# Substitutions in a nanobody designed against a bacterial cupin

The target is an (S)-ureidoglycine aminohydrolase cupin domain-containing protein from Actinomycetes.

Target sequence: MSSIRKFDPKTIAVESKPRDDSDAQVWANRLYTSADEKQFHGVWQAAPGVHANLPGQETVVVLEGRATVTGQNGASIDVAAGDLVFVDAGEVATWTVHEQLRKVFVINTP

Starting nanobody (VHH) sequence: QLQLVESGGGLVQPGGSLRLSCEASGFTSNINIMGWYRQAPGKQRELVALIVNNGTTTYADSVKGRFTISRDNAKNTVYLQMNSLRPEDTAIYYCATYVFSSSEGPRLKKYWGKGTPVTVSS

In silico complex, binder last:
């Protein structure tokens, strides 16, 4: 089935995800999963804390909040609402969320 | 071989101050993120403060304006200055570090100290 779908990413409902004892809260809504299960698109929200992402290429639009994105080589960039962020496939990013962050994500795995 | 050594905890009256320190040793790479968590009896361990190697800080809402995190990268040491202490701040305070570990792939690995107790008597 094919369709055209529209969402408001700032307000669409997100569901809390299970977390380990010391992990900060995460919410998500995975709006698209490709047939081969290698592409995932949706909305993600996280409380302040350290959040590791899955390996793969990721494209992000930050809607709210602030974070520092740290790569495996120690490079860091600070990001905030309005920023477009690209994480290359060879990079495994860690998001240190400083103020509750909400982002649109597009993830492509090998 | 990796060690996190915490100090500075103790008993203090409400309104008082304490300064916690945590020295990290045995790490062969730069420590990307250092921080403090706390766990009160019967509660989950919760974030208190984080500091990234670029100096950017994060605070839990309950401690903003009262606690200050800082780090000395040359000494691999993180500090927590706790002012205007309240009975609700009573907890075991844990130092944490986040470091890339090649043994698990390129992900940050979290390491914990043993904790230092802080009691604010009322």
């Amino acid at each position: 089935m094919s369709s055209i779908r529209k969402f408001d990413p700032k307000t669409i409902a997100v569901e809390s995800k299970p977390r380990d004892d010391s992990d900060a809260q995460v919410w998500a809504n995975r709006l698209y999963t490709s047939a081969d299960e290698k592409q995932f698109h949706g909305v993600w929200q996280a409380a302040p804390g350290v959040h590791a992402n899955l390996p793969g290429q990721e494209t992000v639009v930050v809607l709210e909040g602030r974070a520092t994105v740290t790569g495996q080589n120690g490079a860091s960039i600070d990001v905030a609402a309005g920023d477009l962020v690209f994480v290359d496939a060879g990079e495994v990013a860690t998001w240190t969320v400083h103020e509750q962050l909400r982002k649109v994500f597009v993830i492509n795995t090998p | 071989q990796l060690q996190l050594v915490e100090s500075g905890g103790g008993l203090v009256q409400p309104g008082g101050s304490l300064r916690l320190s945590c020295e990290a040793s045995g790490f062969t790479s730069n420590i990307n993120i250092m921080g403090w968590y706390r766990q009160a009896p019967g509660k989950q361990r919760e974030l208190v403060a984080l500091i990234v190697n670029n100096g950017t800080t994060t605070y839990a809402d309950s401690v903003k304006g009262r606690f200050t995190i800082s780090r000395d990268n040359a000494k691999n040491t993180v500090y927590l200055q706790m002012n205007s202490l309240r009975p609700e701040d009573t907890a075991i305070y844990y130092c944490a570090t986040y470091v890339f570990s090649s043994s698990e792939g390129p992900r940050l690995k979290k390491y914990w100290g043993k904790g230092t107790p802080v009691t604010v008597s009322s």

All structures and binding effects described here are computed, and none is measured. Residues are numbered sequentially along each chain, without an antibody numbering scheme.

The site is a surface of β-strands bordered by loops. The target's strands present Val50, the threonines Thr68, Thr70, Thr94 and Thr96, and the polar side chains of Asp78 and His98. Threonine carries both a methyl and a hydroxyl, so this surface offers nonpolar packing as well as hydrogen bonds. In the starting model, the nanobody's CDR1 and CDR2 lie against the strands, while CDR3 also reaches the target loops around Ser22, Gln72 and Val92.

Each variant makes one substitution in the nanobody and is compared with the incumbent, the best design so far.

## Thr57Asn

Thr57Asn, in CDR2, comes out about level with the starting design in the prediction. Threonine and asparagine each hydrogen-bond to target His98 through the backbone. Main-chain atoms survive the swap, which probably explains the indifference. The starting design remains the incumbent.

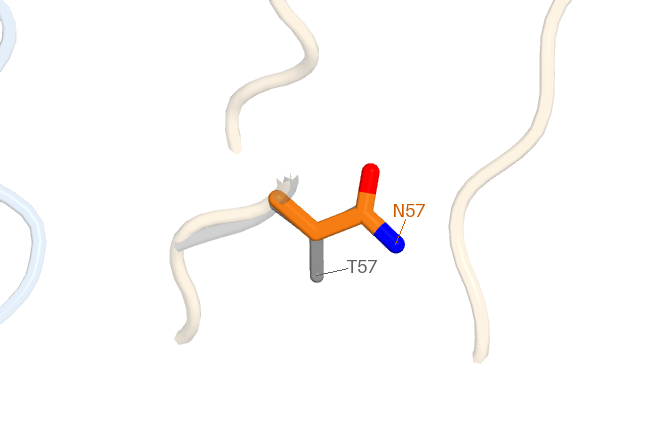
Thr57Asn is shown with the old side chain in gray and the new one in orange; target residues, blue in the close-ups, are too distant to appear here. These views use one predicted model apiece and draw its polar contacts as dashes; the description keeps to bonds found in a majority of the models.

## Thr56Ser

With Thr56Ser, also in CDR2, predicted affinity rises sharply. Threonine hydrogen-bonds to target Asp78 and rests against target His98. Serine keeps the Asp78 bond, gives up the His98 contact and adds a hydrogen bond to target Thr68. Nearby, binder Asn54 comes into contact with target Ser76.

Serine is threonine without the methyl, and removing that branch may let the hydroxyl settle between its polar partners. This variant becomes the incumbent.

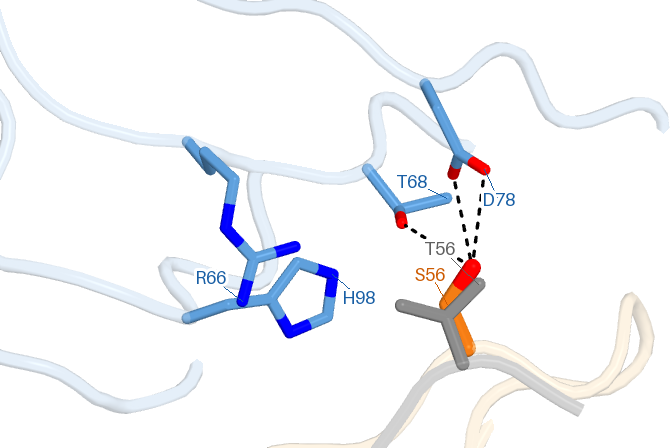
Thr56Ser is shown with target Arg66, Thr68, Asp78 and His98.

## Asn54Gly

The calculation strongly disfavors Asn54Gly. In the incumbent, this CDR2 asparagine lies against target Ser76 and hydrogen-bonds to target Asp78. The variant cannot be placed reliably on the target, so its contacts are unknown. Glycine removes the amide and makes the backbone more flexible, and either change could be costly. Asn54 stays.

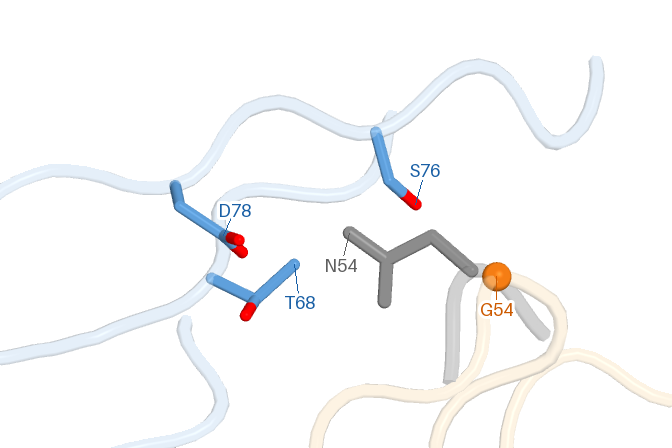
Asn54Gly is laid onto the incumbent's pose, beside target Thr68, Ser76 and Asp78.

## Val52Ser

Val52Ser comes out far behind in the prediction. The CDR2 valine sits against target Thr68 and Thr96, whereas the serine variant yields no trustworthy binding arrangement. A likely reading is that these threonines act here as a nonpolar surface, which a small polar side chain covers poorly. The incumbent keeps valine.

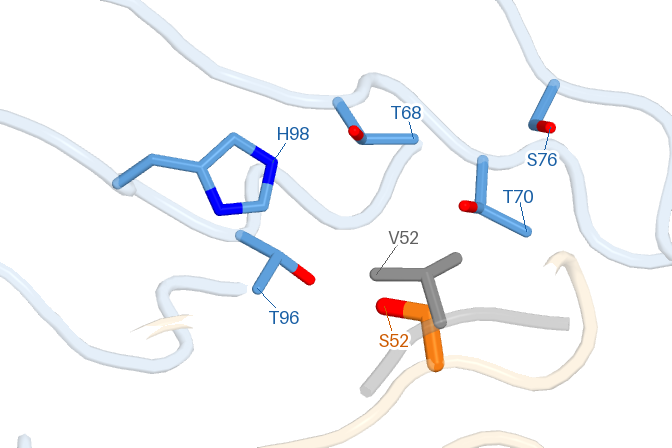
Val52Ser appears among target Thr68, Thr70, Ser76, Thr96 and His98.

## Val52Ile

Predicted affinity falls steeply with Val52Ile. Isoleucine touches target Thr68 and Thr96 just as valine does, so the contacts alone do not explain the result. Taken with serine, it suggests a closely fitted space where one extra carbon is too much. The substitution is dropped.

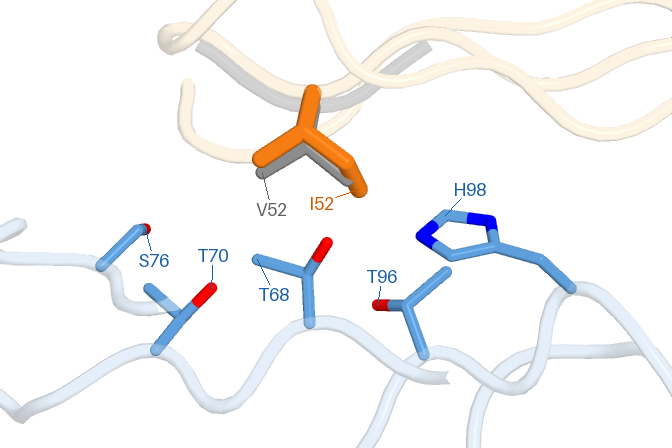
Val52Ile is drawn with target Thr68, Thr96 and their neighbors.

## Asn32Leu

Asn32Leu, in CDR1, is favored by the calculation. Both residues lean on target Thr70, so the partner is unchanged. Leucine is close to asparagine in size but nonpolar. It may suit the threonine's methyl better, and it would avoid the cost of stripping water from an amide that makes no hydrogen bond to the target. The new incumbent carries Leu32 and Ser56.

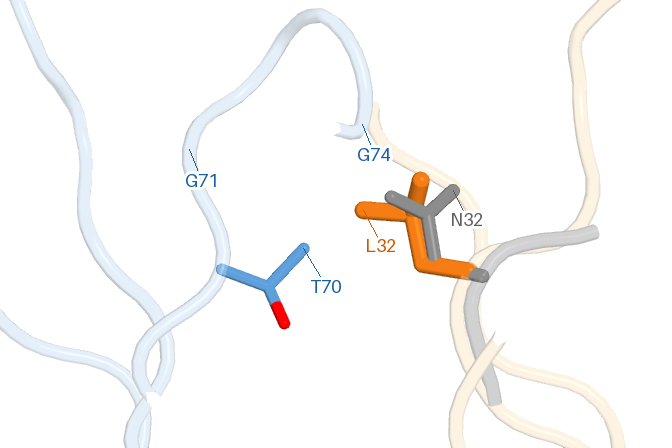
Asn32Leu is shown beside target Thr70, Gly71 and Gly74.

## Thr57Arg

Thr57Arg leaves predicted affinity essentially unchanged. The backbone hydrogen bond to target His98 persists even with a long, positively charged side chain. Since threonine, asparagine and arginine fare alike, this position seems to contribute mainly through its main chain. Thr57 is retained.

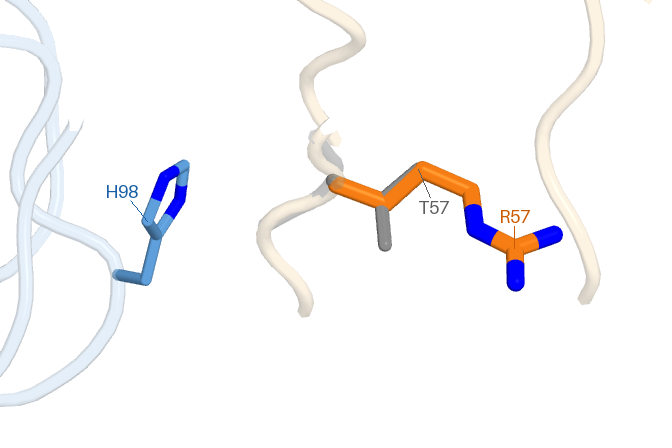
Thr57Arg is shown next to target His98.

## Leu108Val

In CDR3, Leu108Val comes out ahead in the prediction. The incumbent's leucine contacts target Ala52 and Thr94. Valine keeps Ala52, lets go of Thr94 and forms a backbone hydrogen bond to target Asn53. Binder Leu50 also gains a contact with target Thr96.

The shorter side chain may let the loop's backbone approach the target while preserving some nonpolar packing. Val108 joins Leu32 and Ser56 in the incumbent.

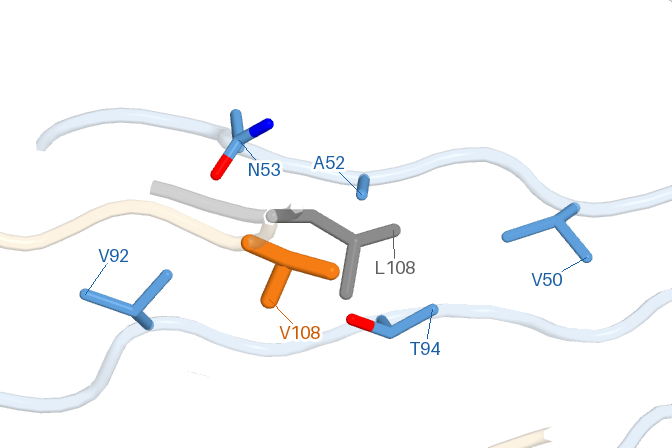
Leu108Val is drawn with target Val50, Ala52, Asn53, Val92 and Thr94.

## Phe100Asn

Phe100Asn brings a large fall in predicted affinity. The incumbent's CDR3 phenylalanine lies against target loop residues Gln72 and Val92. Asparagine still touches Gln72 and hydrogen-bonds to its backbone, but no longer reaches Val92. Binder Val108 also loses its hold on target Ala52 and Asn53. The new hydrogen bond apparently cannot replace a broad nonpolar ring, and Phe100 stays.

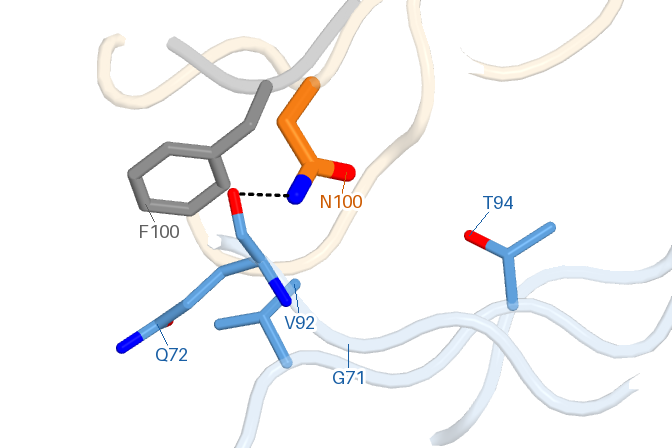
Phe100Asn appears with target Gly71, Gln72, Val92 and Thr94.

## Val52Ile alongside Leu32 and Val108

Made in the current incumbent, Val52Ile is again disfavored by the calculation, though less severely. Isoleucine retains the contacts with target Thr68 and Thr96, but its CDR2 neighbors lose theirs. Binder Leu50 leaves target Thr96, binder Asn53 loses a hydrogen bond to target Ser76, and binder Asn54 loses its bond to target Asp78. This pattern fits the idea that extra bulk props the loop away from the strands. Valine is kept.

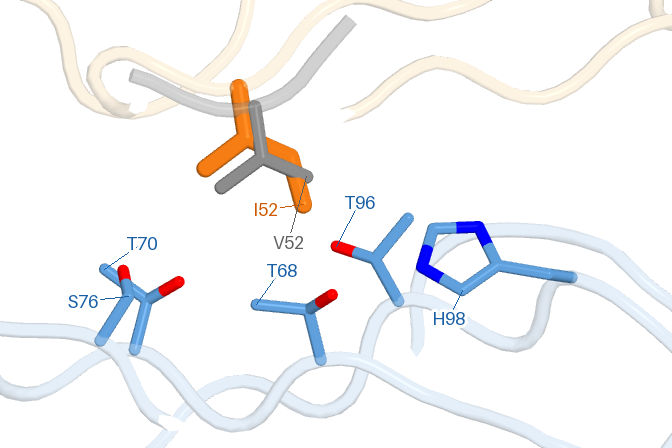
Val52Ile is shown in this background with target Thr68, Thr70, Ser76, Thr96 and His98.

## Thr58Val

Thr58Val, in CDR2, comes out behind in the prediction. Threonine both touches target His98 and hydrogen-bonds to it, while valine keeps only the packing. Binder Leu50, Val52 and Asn53 also lose their respective interactions with target Thr96, Thr68 and Ser76.

Valine has nearly threonine's shape, with a methyl in place of the hydroxyl, so the comparison points to the hydroxyl as the useful feature. The incumbent stands.

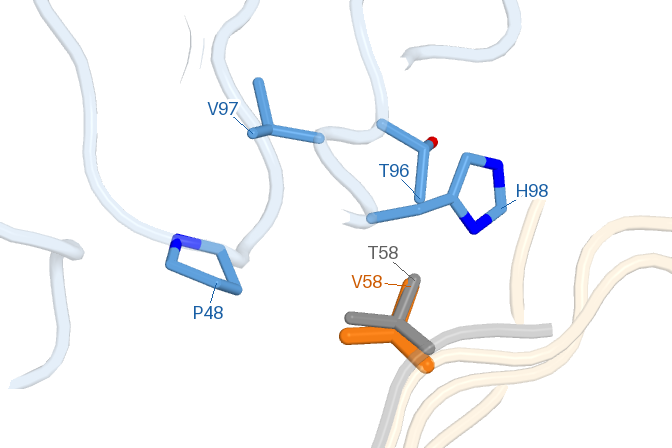
Thr58Val is shown with target Pro48, Thr96, Val97 and His98.

## Thr58Arg

Thr58Arg is heavily disfavored by the calculation. No dependable model of the complex emerges to compare with threonine's close fit against target His98. Arginine can donate hydrogen bonds, but its polar group lies much farther from the backbone, and the side chain is probably too large for this spot. Thr58 remains.

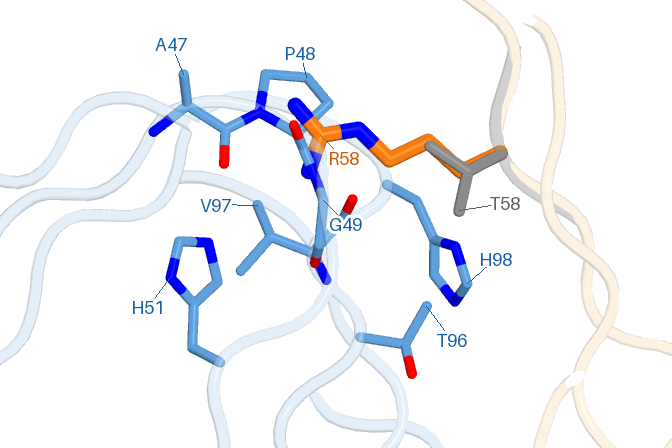
Thr58Arg is overlaid on the incumbent's pose, near target residues including Pro48, His51, Thr96 and His98.

## Phe100Leu

With Phe100Leu, predicted affinity falls a long way. Leucine reaches the same target residues as phenylalanine, Gln72 and Val92, and binder Leu47 in the framework gains a contact with target Pro48. However, binder Val108 again loses its packing against target Ala52 and its backbone bond to target Asn53.

A polar and a nonpolar replacement share this side effect, which suggests that the ring's size and shape help position the rest of CDR3. Phenylalanine is retained.

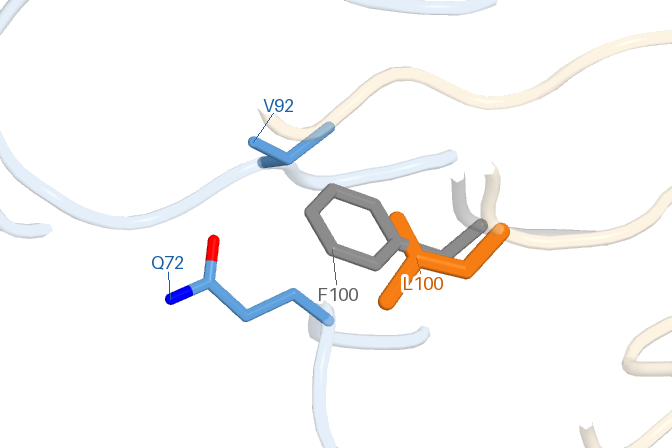
Phe100Leu is drawn beside target Gln72 and Val92.

## Ser56Tyr

Ser56Tyr finishes far behind the incumbent in the prediction. Tyrosine presses against target Asp78 and hydrogen-bonds to it, but lacks serine's bond to target Thr68. At target Ser76, binder Asn54 trades packing for a hydrogen bond and binder Asn53 loses its bond. Binder Leu50 also parts from target Thr96.

Serine, threonine and tyrosine all carry a hydroxyl, and the smallest fares best, so room is probably limited. Ser56 stays.

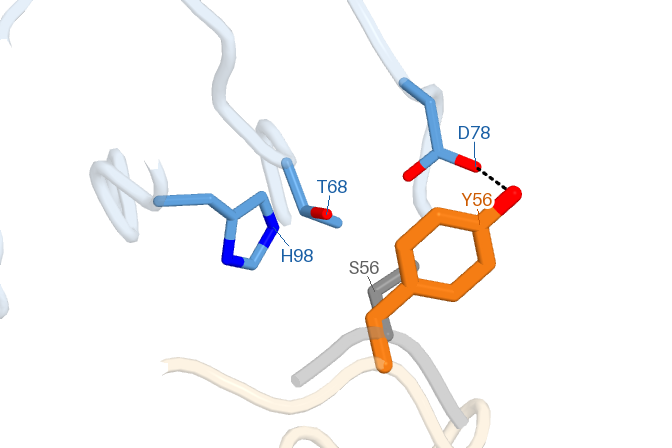
Ser56Tyr appears with target Thr68, Asp78 and His98.

## Val52Ser alongside Leu32 and Val108

Val52Ser lowers predicted affinity in this background too, by less than before. This time the complex can be modelled, and serine only grazes target Thr68 and Thr96, where valine makes full contact. The backbone bond from binder Val108 to target Asn53 also disappears. This supports the inference that serine underfills a space that isoleucine crowds. The incumbent is unchanged.

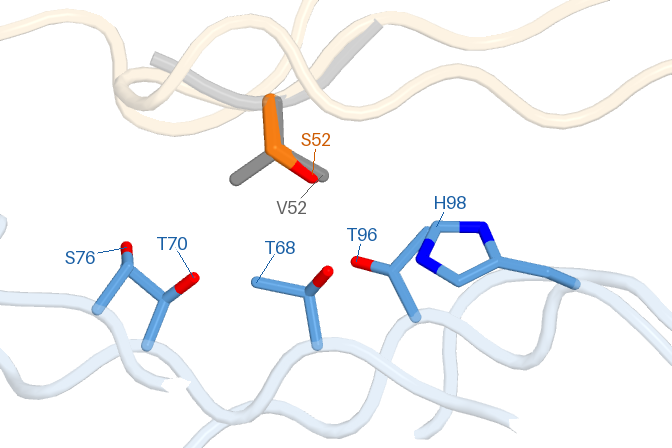
Val52Ser is shown in this background with target Thr68, Thr96 and surrounding residues.

## Ile33Pro

The calculation strongly disfavors Ile33Pro in CDR1. Proline preserves isoleucine's contact with target Val50, and binder Ile31 and Leu47 gain contacts with target Gly74 and Pro48, respectively. Against that, binder Leu32 leaves target Thr70, and binder Val108 loses its backbone bond to target Asn53.

Proline restricts the backbone and lacks an amide hydrogen, so it may reshape CDR1 and shift how the nanobody sits. Ile33 is kept.

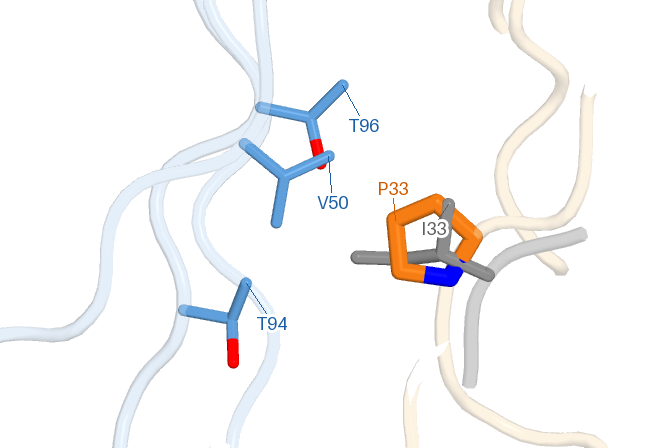
Ile33Pro is shown with target Val50, Thr94 and Thr96.

## Tyr98Lys

Predicted affinity drops sharply with Tyr98Lys. This CDR3 tyrosine covers target Val50 in the incumbent, while the lysine variant's placement is too uncertain to interpret. A flexible, charged chain is plausibly a poor substitute for an aromatic ring against a nonpolar side chain. The binder keeps Tyr98.

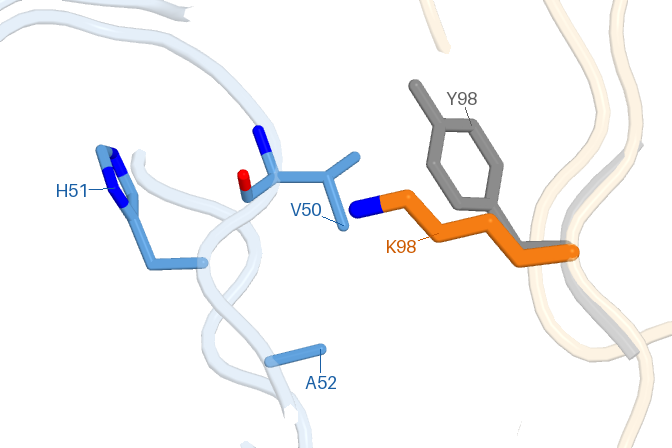
Tyr98Lys is superimposed on the incumbent's pose, beside target Val50, His51 and Ala52.

## Val108Asn

Val108Asn comes out far behind in the prediction. Asparagine still touches target Ala52 and adds a hydrogen bond to target Thr94, but the backbone bond to target Asn53 is gone. Leucine also lacks that bond, so valine's compact, branched shape may be what permits it. Partly burying an amide could add a further cost. Val108 stays.

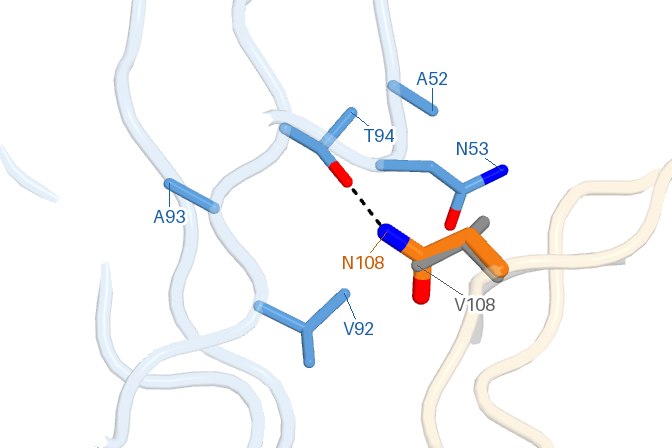
Val108Asn is drawn with target Ala52, Asn53, Val92, Ala93 and Thr94.

## The design with Asn32Leu, Thr56Ser and Leu108Val

The best design of the series carries Asn32Leu, Thr56Ser and Leu108Val, one substitution in each CDR. It comes out far ahead of the start in the prediction, and its interface is modelled with confidence.

Final sequence: QLQLVESGGGLVQPGGSLRLSCEASGFTSNILIMGWYRQAPGKQRELVALIVNNGSTTYADSVKGRFTISRDNAKNTVYLQMNSLRPEDTAIYYCATYVFSSSEGPRVKKYWGKGTPVTVSS

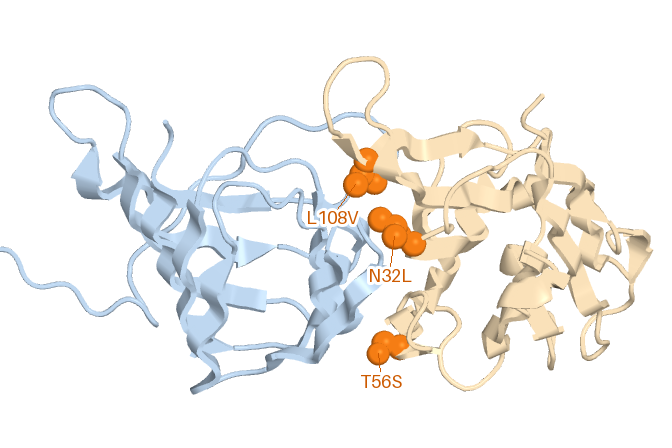
The whole final complex is shown with the target in pale blue, the binder in pale orange and the side chains of binder Leu32, Ser56 and Val108 as orange spheres.

## What this target wants from a binder

The predictions favor a closely fitted CDR2, with short polar side chains facing the target's polar groups. Binder Asn54 and Ser56 meet target Asp78, Ser56 also reaches target Thr68, and binder Thr58 bonds to target His98. At binder position 52, valine is preferred to both smaller serine and larger isoleucine. Position 57 bonds through its backbone and tolerates both replacements tried.

In CDR1 and CDR3, the predictions favor nonpolar surfaces of suitable shape. Binder Leu32 meets target Thr70, binder Ile33 and Tyr98 cover target Val50, and the ring of binder Phe100 lies over target Gln72 and Val92. A compact valine at binder position 108 combines contact with target Ala52 and a backbone bond to target Asn53. Binder Gln44, Leu50, Asn53, Lys110 and Trp112 also touch the target in the final model, but no variant tests them.

The calculation disfavors extra bulk at binder positions 52, 56 and 58, removal of the polar groups at 54 and 58, proline at 33, and the nonaromatic replacements tried at 98 and 100. It also disfavors asparagine at 100 or 108, where a new hydrogen bond comes at the expense of existing CDR3 contacts.